The target is methylenetetrahydrofolate reductase from Alicyclobacillus herbarius: MLHFDKAIDRLRRKLDAGADFVMTQPMFDSRMFERIARATEAFGVPVSVGVMPLTSARNAQFLHNDVPGIRIPEHVQERMNAAPPEAAADDEGLRIAEALTAEALLHFNGIYLITPFLRYELTIQLTEFIRAAEGARRRA

The starting binder is an antibody Fv: VH: QVQLVESGGGLVKPGGSLRLSCAASGFIFLLYEMTWIRQAPGQGLEWVSYINGLGSKIYYADSVKGRFTISRDNAKNSLFLQMNSLRVEDTAVYYCARLNIFYSLDVWGQGTTVTVSS VL: DIQMTQSPSSLSASVGDRVTITCRASQSESSYLNWYQQKPGKAPKLLIYAASSLQSGVPSRFSGSGSGTDFTLTISSLQPEDFATYYCQQEGYYARLTFGQGTRLEIK

Predicted structure:
Amino acid sequence: MLHFDKAIDRLRRKLDAGADFVMTQPMFDSRMFERIARATEAFGVPVSVGVMPLTSARNAQFLHNDVPGIRIPEHVQERMNAAPPEAAADDEGLRIAEALTAEALLHFNGIYLITPFLRYELTIQLTEFIRAAEGARRRA
Amino acid sequence: QVQLVESGGGLVKPGGSLRLSCAASGFIFLLYEMTWIRQAPGQGLEWVSYINGLGSKIYYADSVKGRFTISRDNAKNSLFLQMNSLRVEDTAVYYCARLNIFYSLDVWGQGTTVTVSS
Amino acid sequence: DIQMTQSPSSLSASVGDRVTITCRASQSESSYLNWYQQKPGKAPKLLIYAASSLQSGVPSRFSGSGSGTDFTLTISSLQPEDFATYYCQQEGYYARLTFGQGTRLEIK
Repeated sequence: MLHFDKAIDRLRRKLDAGADFVMTQPMFDSRMFERIARATEAFGVPVSVGVMPLTSARNAQFLHNDVPGIRIPEHVQERMNAAPPEAAADDEGLRIAEALTAEALLHFNGIYLITPFLRYELTIQLTEFIRAAEGARRRA
Repeated sequence: QVQLVESGGGLVKPGGSLRLSCAASGFIFLLYEMTWIRQAPGQGLEWVSYINGLGSKIYYADSVKGRFTISRDNAKNSLFLQMNSLRVEDTAVYYCARLNIFYSLDVWGQGTTVTVSS
Repeated sequence: DIQMTQSPSSLSASVGDRVTITCRASQSESSYLNWYQQKPGKAPKLLIYAASSLQSGVPSRFSGSGSGTDFTLTISSLQPEDFATYYCQQEGYYARLTFGQGTRLEIK
């Protein structure tokens, strides 16, 4: 897939410039995690996956259409579109981010969190989940 | 290797109480949202309740709201359903099931049978 | 709430037949339709997720298709072990899961 290849090329260019680790753009498709992990295995440095909670259907559309290197898979966009307008959009975006975190922990040692538009409450909730998830993984 | 095992089913009179347990193994339990699904004899599948990974979000089917309480103990890899004020129509096999990012139930227990009868 | 209607409610078919089961959702808002197989006395088993994705370990004779409100499960060449009841499922708001009423498949 062209976007996958461009994502890997971007990461390789950062490595070639002397980076001791590489960080992806925010990822929204868990099906890509295994592919990225395999494609970057030979890098020899840590690879961290970015996780960002979506805040609304409009936010998802903006990221998908207008931010280079970010693609929101159709099933994620549909889920954000289906959420009731009141508090459910925030809850659905956080739920998706938590599920992406869970899947990323199966493939990567590092995750970094991206705060959308000063939405500190979402960042706090996701941080609680990430800390609990990392603790549970260590005990496993 | 991934496994869910329900227990705690039995025969109980209307108005009684029962507590179901679900033991999880082979995966990191806290990472996953969990559900209870039930199936009355000869009938289809019915969603009962949902709980997220940390236990901070909980939802119930209208038919059980106020009578059933879902909970989880992530340190013990266990899911629970406390069932109070049981009715004959609660008679069913109860399954615990793991929910994934596609909102599908990719792991199910074998089920535990609850019979509510005079 | 989403209501799910399956057709047919039951059918009989011979080994080797192509079998098609349909599921209609009352609302057209999601491609998150999942299919399960349940054999008598056993728990359901996930076959297809997200309308058309094959779950790991499921034989390739099973396939799913559809979008909007109309979805189809196809078994391309029926095998004796495919005797079961099949359910479609979607998630609505507030994590509510809705199942179709089921389709019982009998093997001649």

The site is largely helical. It combines a charged patch, including target Arg79, Asp91, Glu92, Arg95 and Glu98, with a nonpolar stretch around target Ala102, Phe129 and Ala133. At the outset, heavy CDR1 covers the nonpolar stretch, while heavy Glu33 and light Glu91 pair with target Arg95.

Binder residues are marked heavy or light, and all others belong to the target. Numbering runs sequentially along each chain. All structures and binding outcomes are computed rather than measured. Each variant is compared with the reference, the best design up to that point.

## Variant 1: light Y93V

Taken on its own, light Y93V is predicted to be binding-neutral. In CDR3, light Tyr93 lies against target Ala82, Ala83 and Pro84 and hydrogen-bonds to the Ala82 backbone. Valine retains only the Pro84 contact, which suggests that the ring and its hydroxyl add little here. The starting design remains the reference.

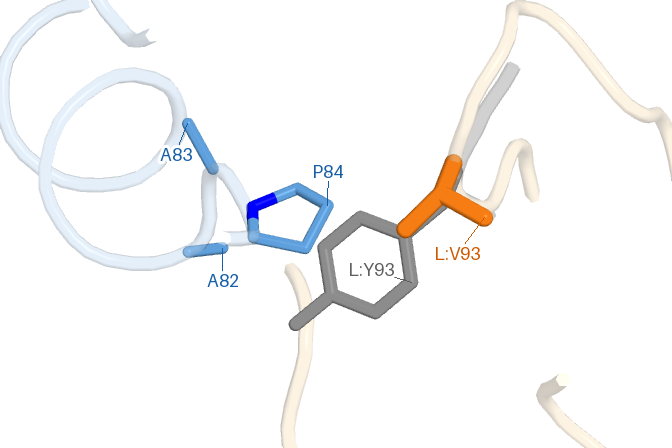
Light Y93V beside target Ala82, Ala83 and Pro84, with the old side chain gray, the new one orange and the target residues blue. Each close-up shows one of several predicted models, with close polar atoms joined by dashes; only those that persist from model to model count as bonds in the text.

## Variant 2: light Y32V

For light Y32V, the predicted verdict is an equivalent binder. Light Tyr32, in CDR1, rests on target His75, which valine hardly reaches. Target Arg79 loses its salt bridge to light Glu91 but gains a backbone hydrogen bond with heavy Ile101, so the changes may offset one another. The mutation is not kept.

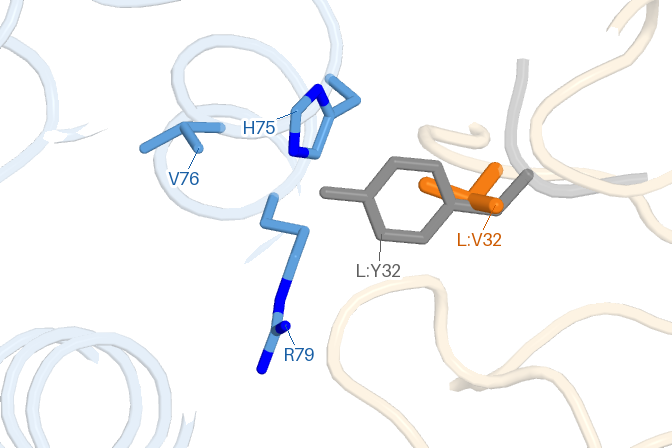
Light Y32V with target His75, Val76 and Arg79.

## Variant 3: heavy Y103F

Applied to this binder, heavy Y103F is predicted to be neutral for binding. Removing the hydroxyl from this CDR3 residue ends its hydrogen bonds to target Arg79 and Glu92, while the ring still lies against Arg79 and Arg95. Those bonds may do little more than repay the cost of displacing water. The reference stands.

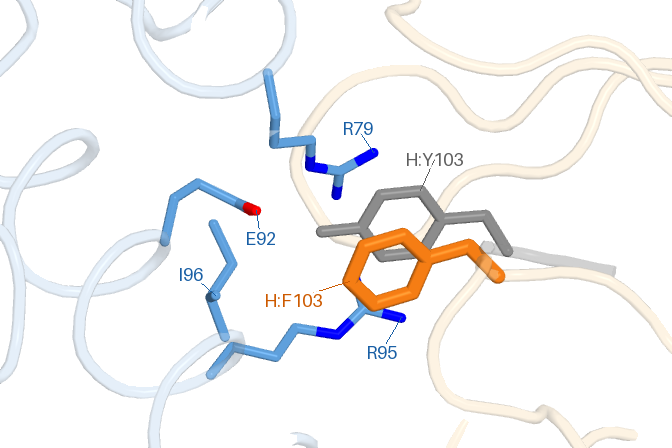
Heavy Y103F among target Arg79, Glu92, Arg95 and Ile96.

## Variant 4: heavy S56R

By itself, heavy S56R appears to favor binding in the prediction. Heavy Ser56, in CDR2, has no consistent partner, whereas arginine reaches target Glu128 and forms a salt bridge. The gain plausibly comes from adding a complementary charge without giving up an existing contact. This variant becomes the reference.

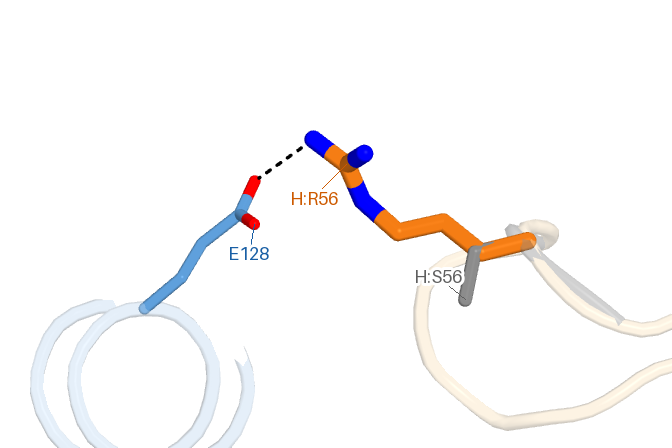
Heavy S56R with target Glu128.

## Variant 5: heavy N52R/Y103L

The computed verdict on heavy N52R/Y103L is an improved binder. Heavy Asn52 only grazes target Glu98. Arginine at this CDR2 position bridges to both Asp91 and Glu98 and lies against Arg95, where the flanking acids may temper the repulsion between like charges.

Heavy Leu103 keeps the contact with target Arg79 but gives up tyrosine's hydrogen bonds and its contact with Arg95. Light Glu91 also loses its bridge to Arg79. The new ion pairs are an attractive explanation, though the two mutations are not separated here. Both are carried forward.

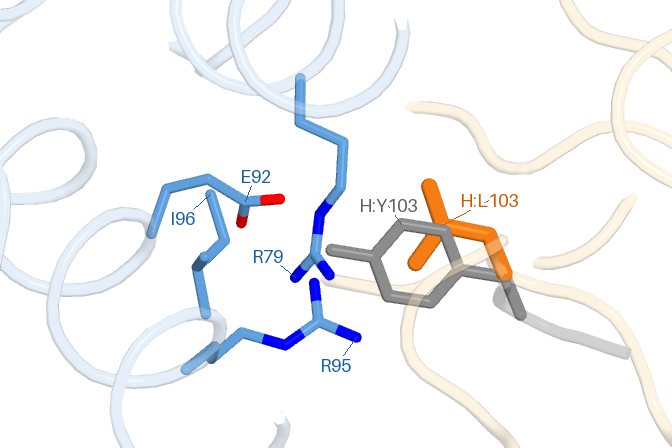
Heavy Y103L among target Arg79, Glu92, Arg95 and Ile96.

## Variant 6: heavy R52K/light E91W

Heavy R52K/light E91W is predicted to be strongly detrimental to binding. Heavy Lys52 holds target Glu98 but loses Asp91 and Arg95. In light CDR3, tryptophan replaces a salt bridge to Arg95 with simple packing, and heavy Tyr50 no longer packs against that arginine. Removing two ion pairs from one patch may explain the large loss, although each mutation's share is unknown. Neither is kept.

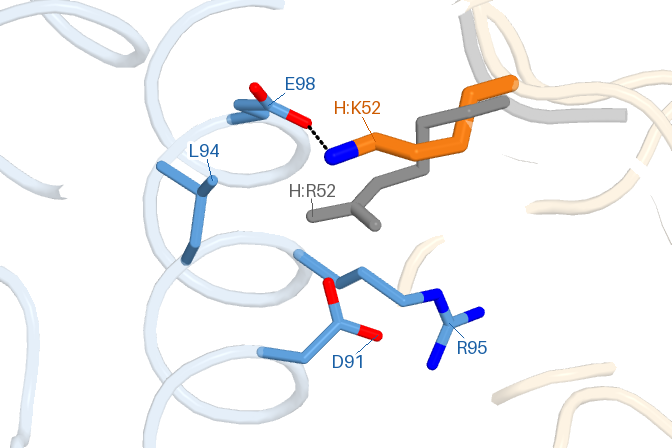
Heavy R52K facing target Asp91, Leu94, Arg95 and Glu98.

## Variant 7: heavy R52S/F102Y

Taken together, heavy R52S/F102Y appears to disfavor modelled binding. Serine loses all of arginine's contacts with target Asp91, Arg95 and Glu98. In CDR3, heavy Phe102 touches target Arg31 and His75, while tyrosine here touches only His75. Either loss could contribute, and the reference is unchanged.

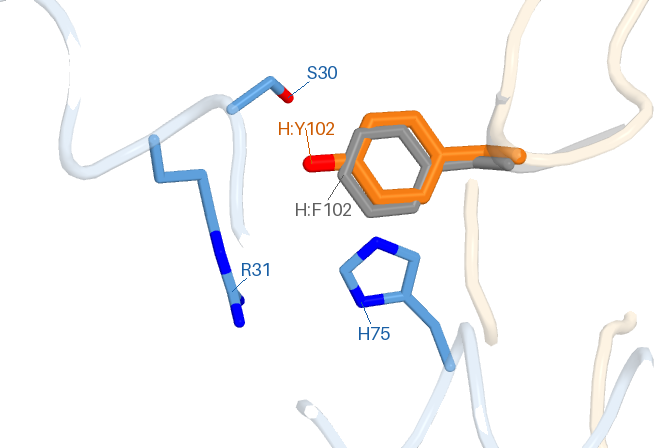
Heavy F102Y beside target Ser30, Arg31 and His75.

## Variant 8: heavy R52S/L103Y

For heavy R52S/L103Y, the prediction is an impaired binder. The restored heavy Tyr103 regains its hydrogen bonds to target Arg79 and Glu92, and light Glu91 again pairs with Arg79. Heavy Ser52, however, finds no lasting partner. The recovered network apparently cannot match the arginine and leucine combination, which stays in the reference.

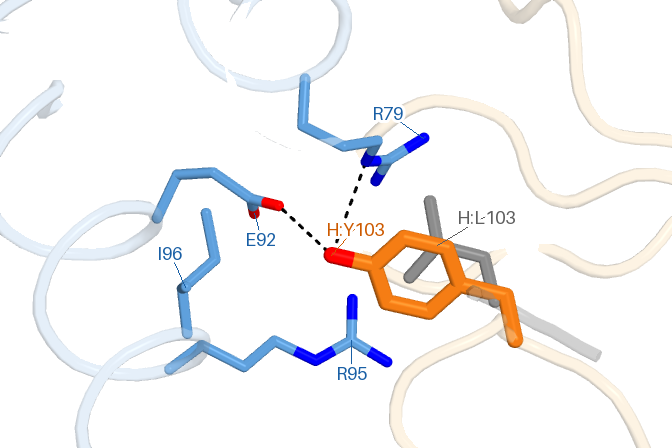
Heavy L103Y among target Arg79, Glu92, Arg95 and Ile96.

## Variant 9: heavy Y50P/R56K

Applied to the reference, heavy Y50P/R56K is expected to be neutral for binding. Proline loses the hydrogen bond and packing that heavy Tyr50 offers target Arg95. Heavy Lys56 preserves the bridge to Glu128, though not arginine's contact with Gln125. New contacts from heavy Lys57 and light Tyr94 to target Asp91 may compensate. Neither CDR2 mutation is adopted.

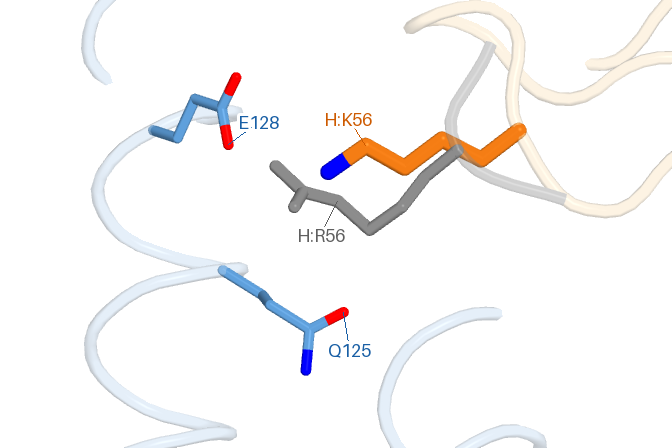
Heavy R56K with target Gln125 and Glu128.

## Variant 10: heavy I28L/F102Y

As a pair, heavy I28L/F102Y appears binding-neutral in the model. In CDR1, heavy Leu28 keeps isoleucine's contact with target Arg137 and adds Ala136. Heavy Tyr102 this time retains both Arg31 and His75 and hydrogen-bonds to Arg31. The added contacts bring no clear gain, so the reference stands. Tolerance of tyrosine here hints that heavy R52S is the costlier mutation in variant 7.

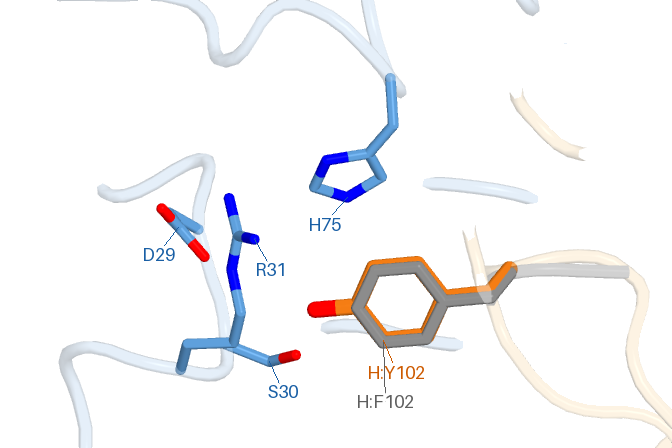
Heavy F102Y with target Asp29, Ser30, Arg31 and His75.

## Variant 11: heavy R52S/L103I

The predicted verdict on heavy R52S/L103I is an equivalent binder. Neither new side chain engages the target consistently, so the bridges to Asp91 and Glu98 disappear along with leucine's contact with Arg79. Heavy Ile101 leaves target Leu100 and settles against Arg79 and Arg95. This shift may compensate, but the contacts do not fully explain the result. Heavy Arg52 thus seems dispensable in at least one setting. The reference is retained.

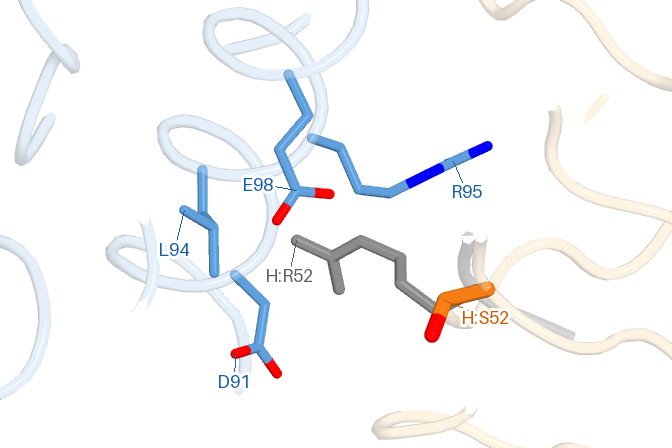
Heavy R52S facing target Asp91, Leu94, Arg95 and Glu98.

## Variant 12: heavy L30F/light Y32K

In this binder, heavy L30F/light Y32K is predicted to be detrimental to binding. Heavy Phe30 meets the same target residues as leucine: Ala132, Ala133 and Ala136. Light Lys32 abandons His75 for salt bridges to Glu74 and Glu78. The larger ring may fit the alanine surface less well, or the new ion pairs may be a poor exchange for the His75 contact. The contacts leave this unresolved, and both mutations are dropped.

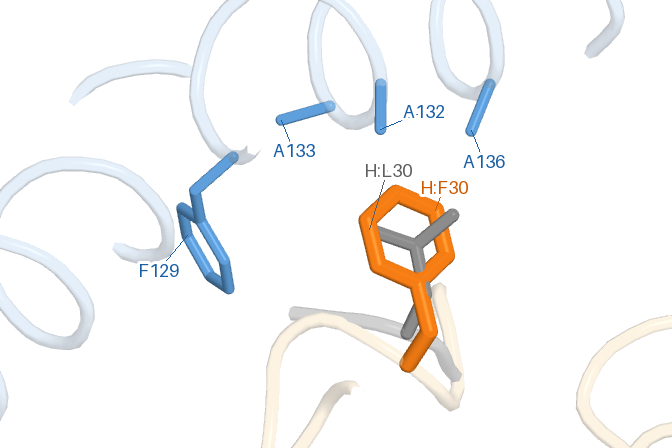
Heavy L30F against target Phe129, Ala132, Ala133 and Ala136.

## Variant 13: light E29R/Y32L

Taken together, light E29R/Y32L is computed to favor binding. Light Leu32 gives up tyrosine's hydrogen bond to the target His75 backbone but fits against both His75 and Arg79. Light Arg29, like the glutamate before it, only brushes Ala82. Better nonpolar contact may help, as may a charge reversal in a loop that lies near target Glu78, but the effects cannot be separated. Both CDR1 mutations enter the reference.

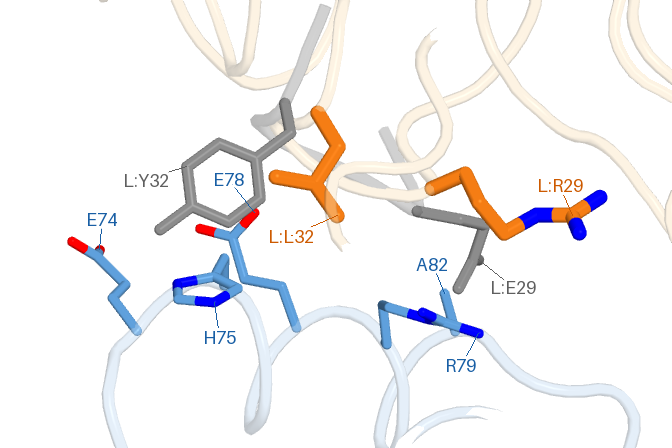
Light E29R/Y32L with target Glu74, His75, Glu78, Arg79 and Ala82.

## Variant 14: light S52K

For light S52K, the model returns an equivalent binder. Neither serine nor lysine makes a persistent target contact from this CDR2 position, so the added charge probably lies too far away to matter. It is not kept.

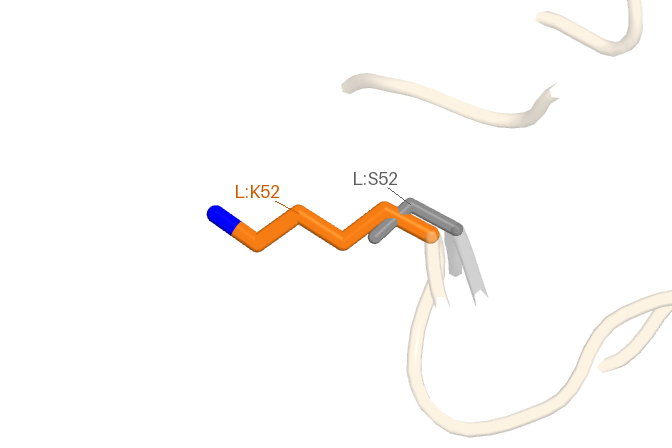
Light S52K, with no target residue near enough to be drawn.

## Variant 15: light S30D/S31T

Applied to the reference, light S30D/S31T is predicted to be neutral for binding. Light Thr31 keeps serine's backbone hydrogen bond to target Glu78 and adds packing and a side-chain hydrogen bond. Light Asp30 meets Glu78 more closely than serine does, but brings two negative charges together. These effects may cancel, and the reference stands.

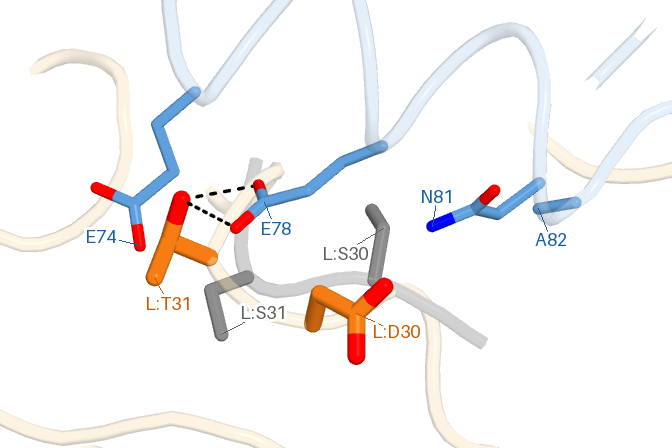
Light S30D/S31T beside target Glu74, Glu78, Asn81 and Ala82.

## Variant 16: light S30K

On its own, light S30K appears to leave predicted binding unchanged. Where serine only skims target Glu78 and Ala82, lysine rests on Ala82 but forms no salt bridge with Glu78. Light Ser31 also loses its backbone hydrogen bond to that glutamate, perhaps offsetting the new contact. The mutation is set aside.

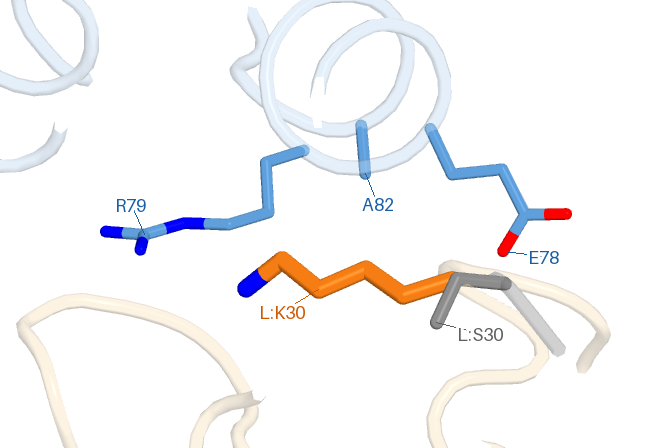
Light S30K with target Glu78, Arg79 and Ala82.

## Variant 17: heavy R52K/L99D

The computed verdict on heavy R52K/L99D is an impaired binder. Heavy Lys52 again keeps target Glu98 while losing Asp91 and Arg95, consistent with an ammonium group spanning less than arginine's broad guanidinium. In CDR3, heavy Asp99 scarcely reaches Arg95, like the leucine it replaces, and gains no salt bridge. The lost pairing and the unpaired acid could both contribute. Neither mutation is kept.

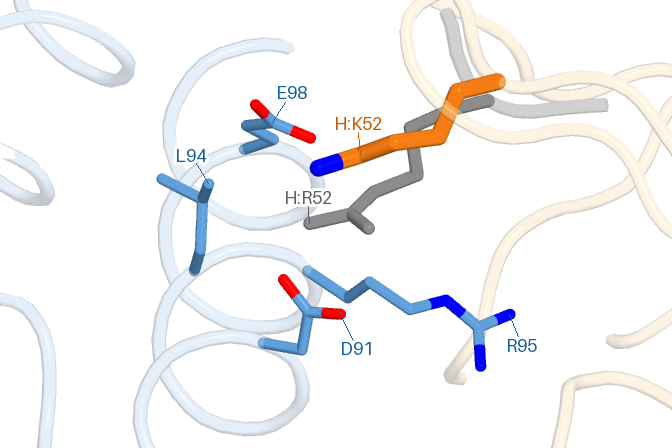
Heavy R52K with target Asp91, Leu94, Arg95 and Glu98.

## The resulting design

The best design is variant 13, which carries heavy N52R/S56R/Y103L and light E29R/Y32L: VH: QVQLVESGGGLVKPGGSLRLSCAASGFIFLLYEMTWIRQAPGQGLEWVSYIRGLGRKIYYADSVKGRFTISRDNAKNSLFLQMNSLRVEDTAVYYCARLNIFLSLDVWGQGTTVTVSS VL: DIQMTQSPSSLSASVGDRVTITCRASQSRSSLLNWYQQKPGKAPKLLIYAASSLQSGVPSRFSGSGSGTDFTLTISSLQPEDFATYYCQQEGYYARLTFGQGTRLEIK

It is predicted to bind far better than the starting design, and its interface is modelled with confidence. In this complex heavy Arg56 pairs with target Glu98 and hydrogen-bonds to Gln125, so its earlier partner, Glu128, appears to be one of two options.

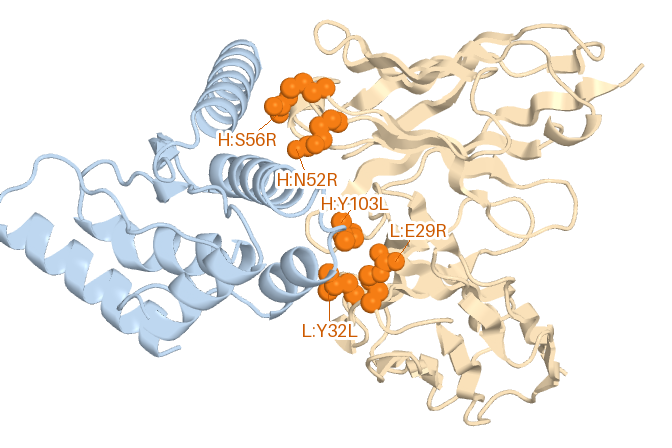
The whole final complex, with the target pale blue, the binder pale orange and the side chains that differ from the start as orange spheres.

## What the target asks of a binder

The predictions favor long, positive side chains in heavy CDR2, facing target Asp91, Glu98 and Glu128. Heavy Arg56 is the only gain traced to a single mutation, and lysine there is tolerated alongside heavy Y50P. At heavy position 52, arginine spans two acids where lysine reaches one. Variants that replace it fare worse, except when serine is paired with heavy Ile103. Target Arg95, in turn, is met by acids, heavy Glu33 and light Glu91.

Around these charges, the favored design uses nonpolar contacts. Heavy Leu30, Leu31 and Leu54 cover the alanine-rich surface and target Phe129, while heavy Ile101 lies on Ala99 and Leu100. Heavy Leu103 and light Leu32 meet target Arg79, and an aromatic ring at heavy position 102 meets Arg31 and His75.

The predictions give little reward for extra hydroxyl hydrogen bonds or for lysines with no acidic partner. On the evidence of paired mutations, they advise caution with an acid at heavy position 99, and with more bulk at heavy 30 combined with lysine at light 32. Above all, they disfavor removing salt bridges to target Asp91 and Arg95 together.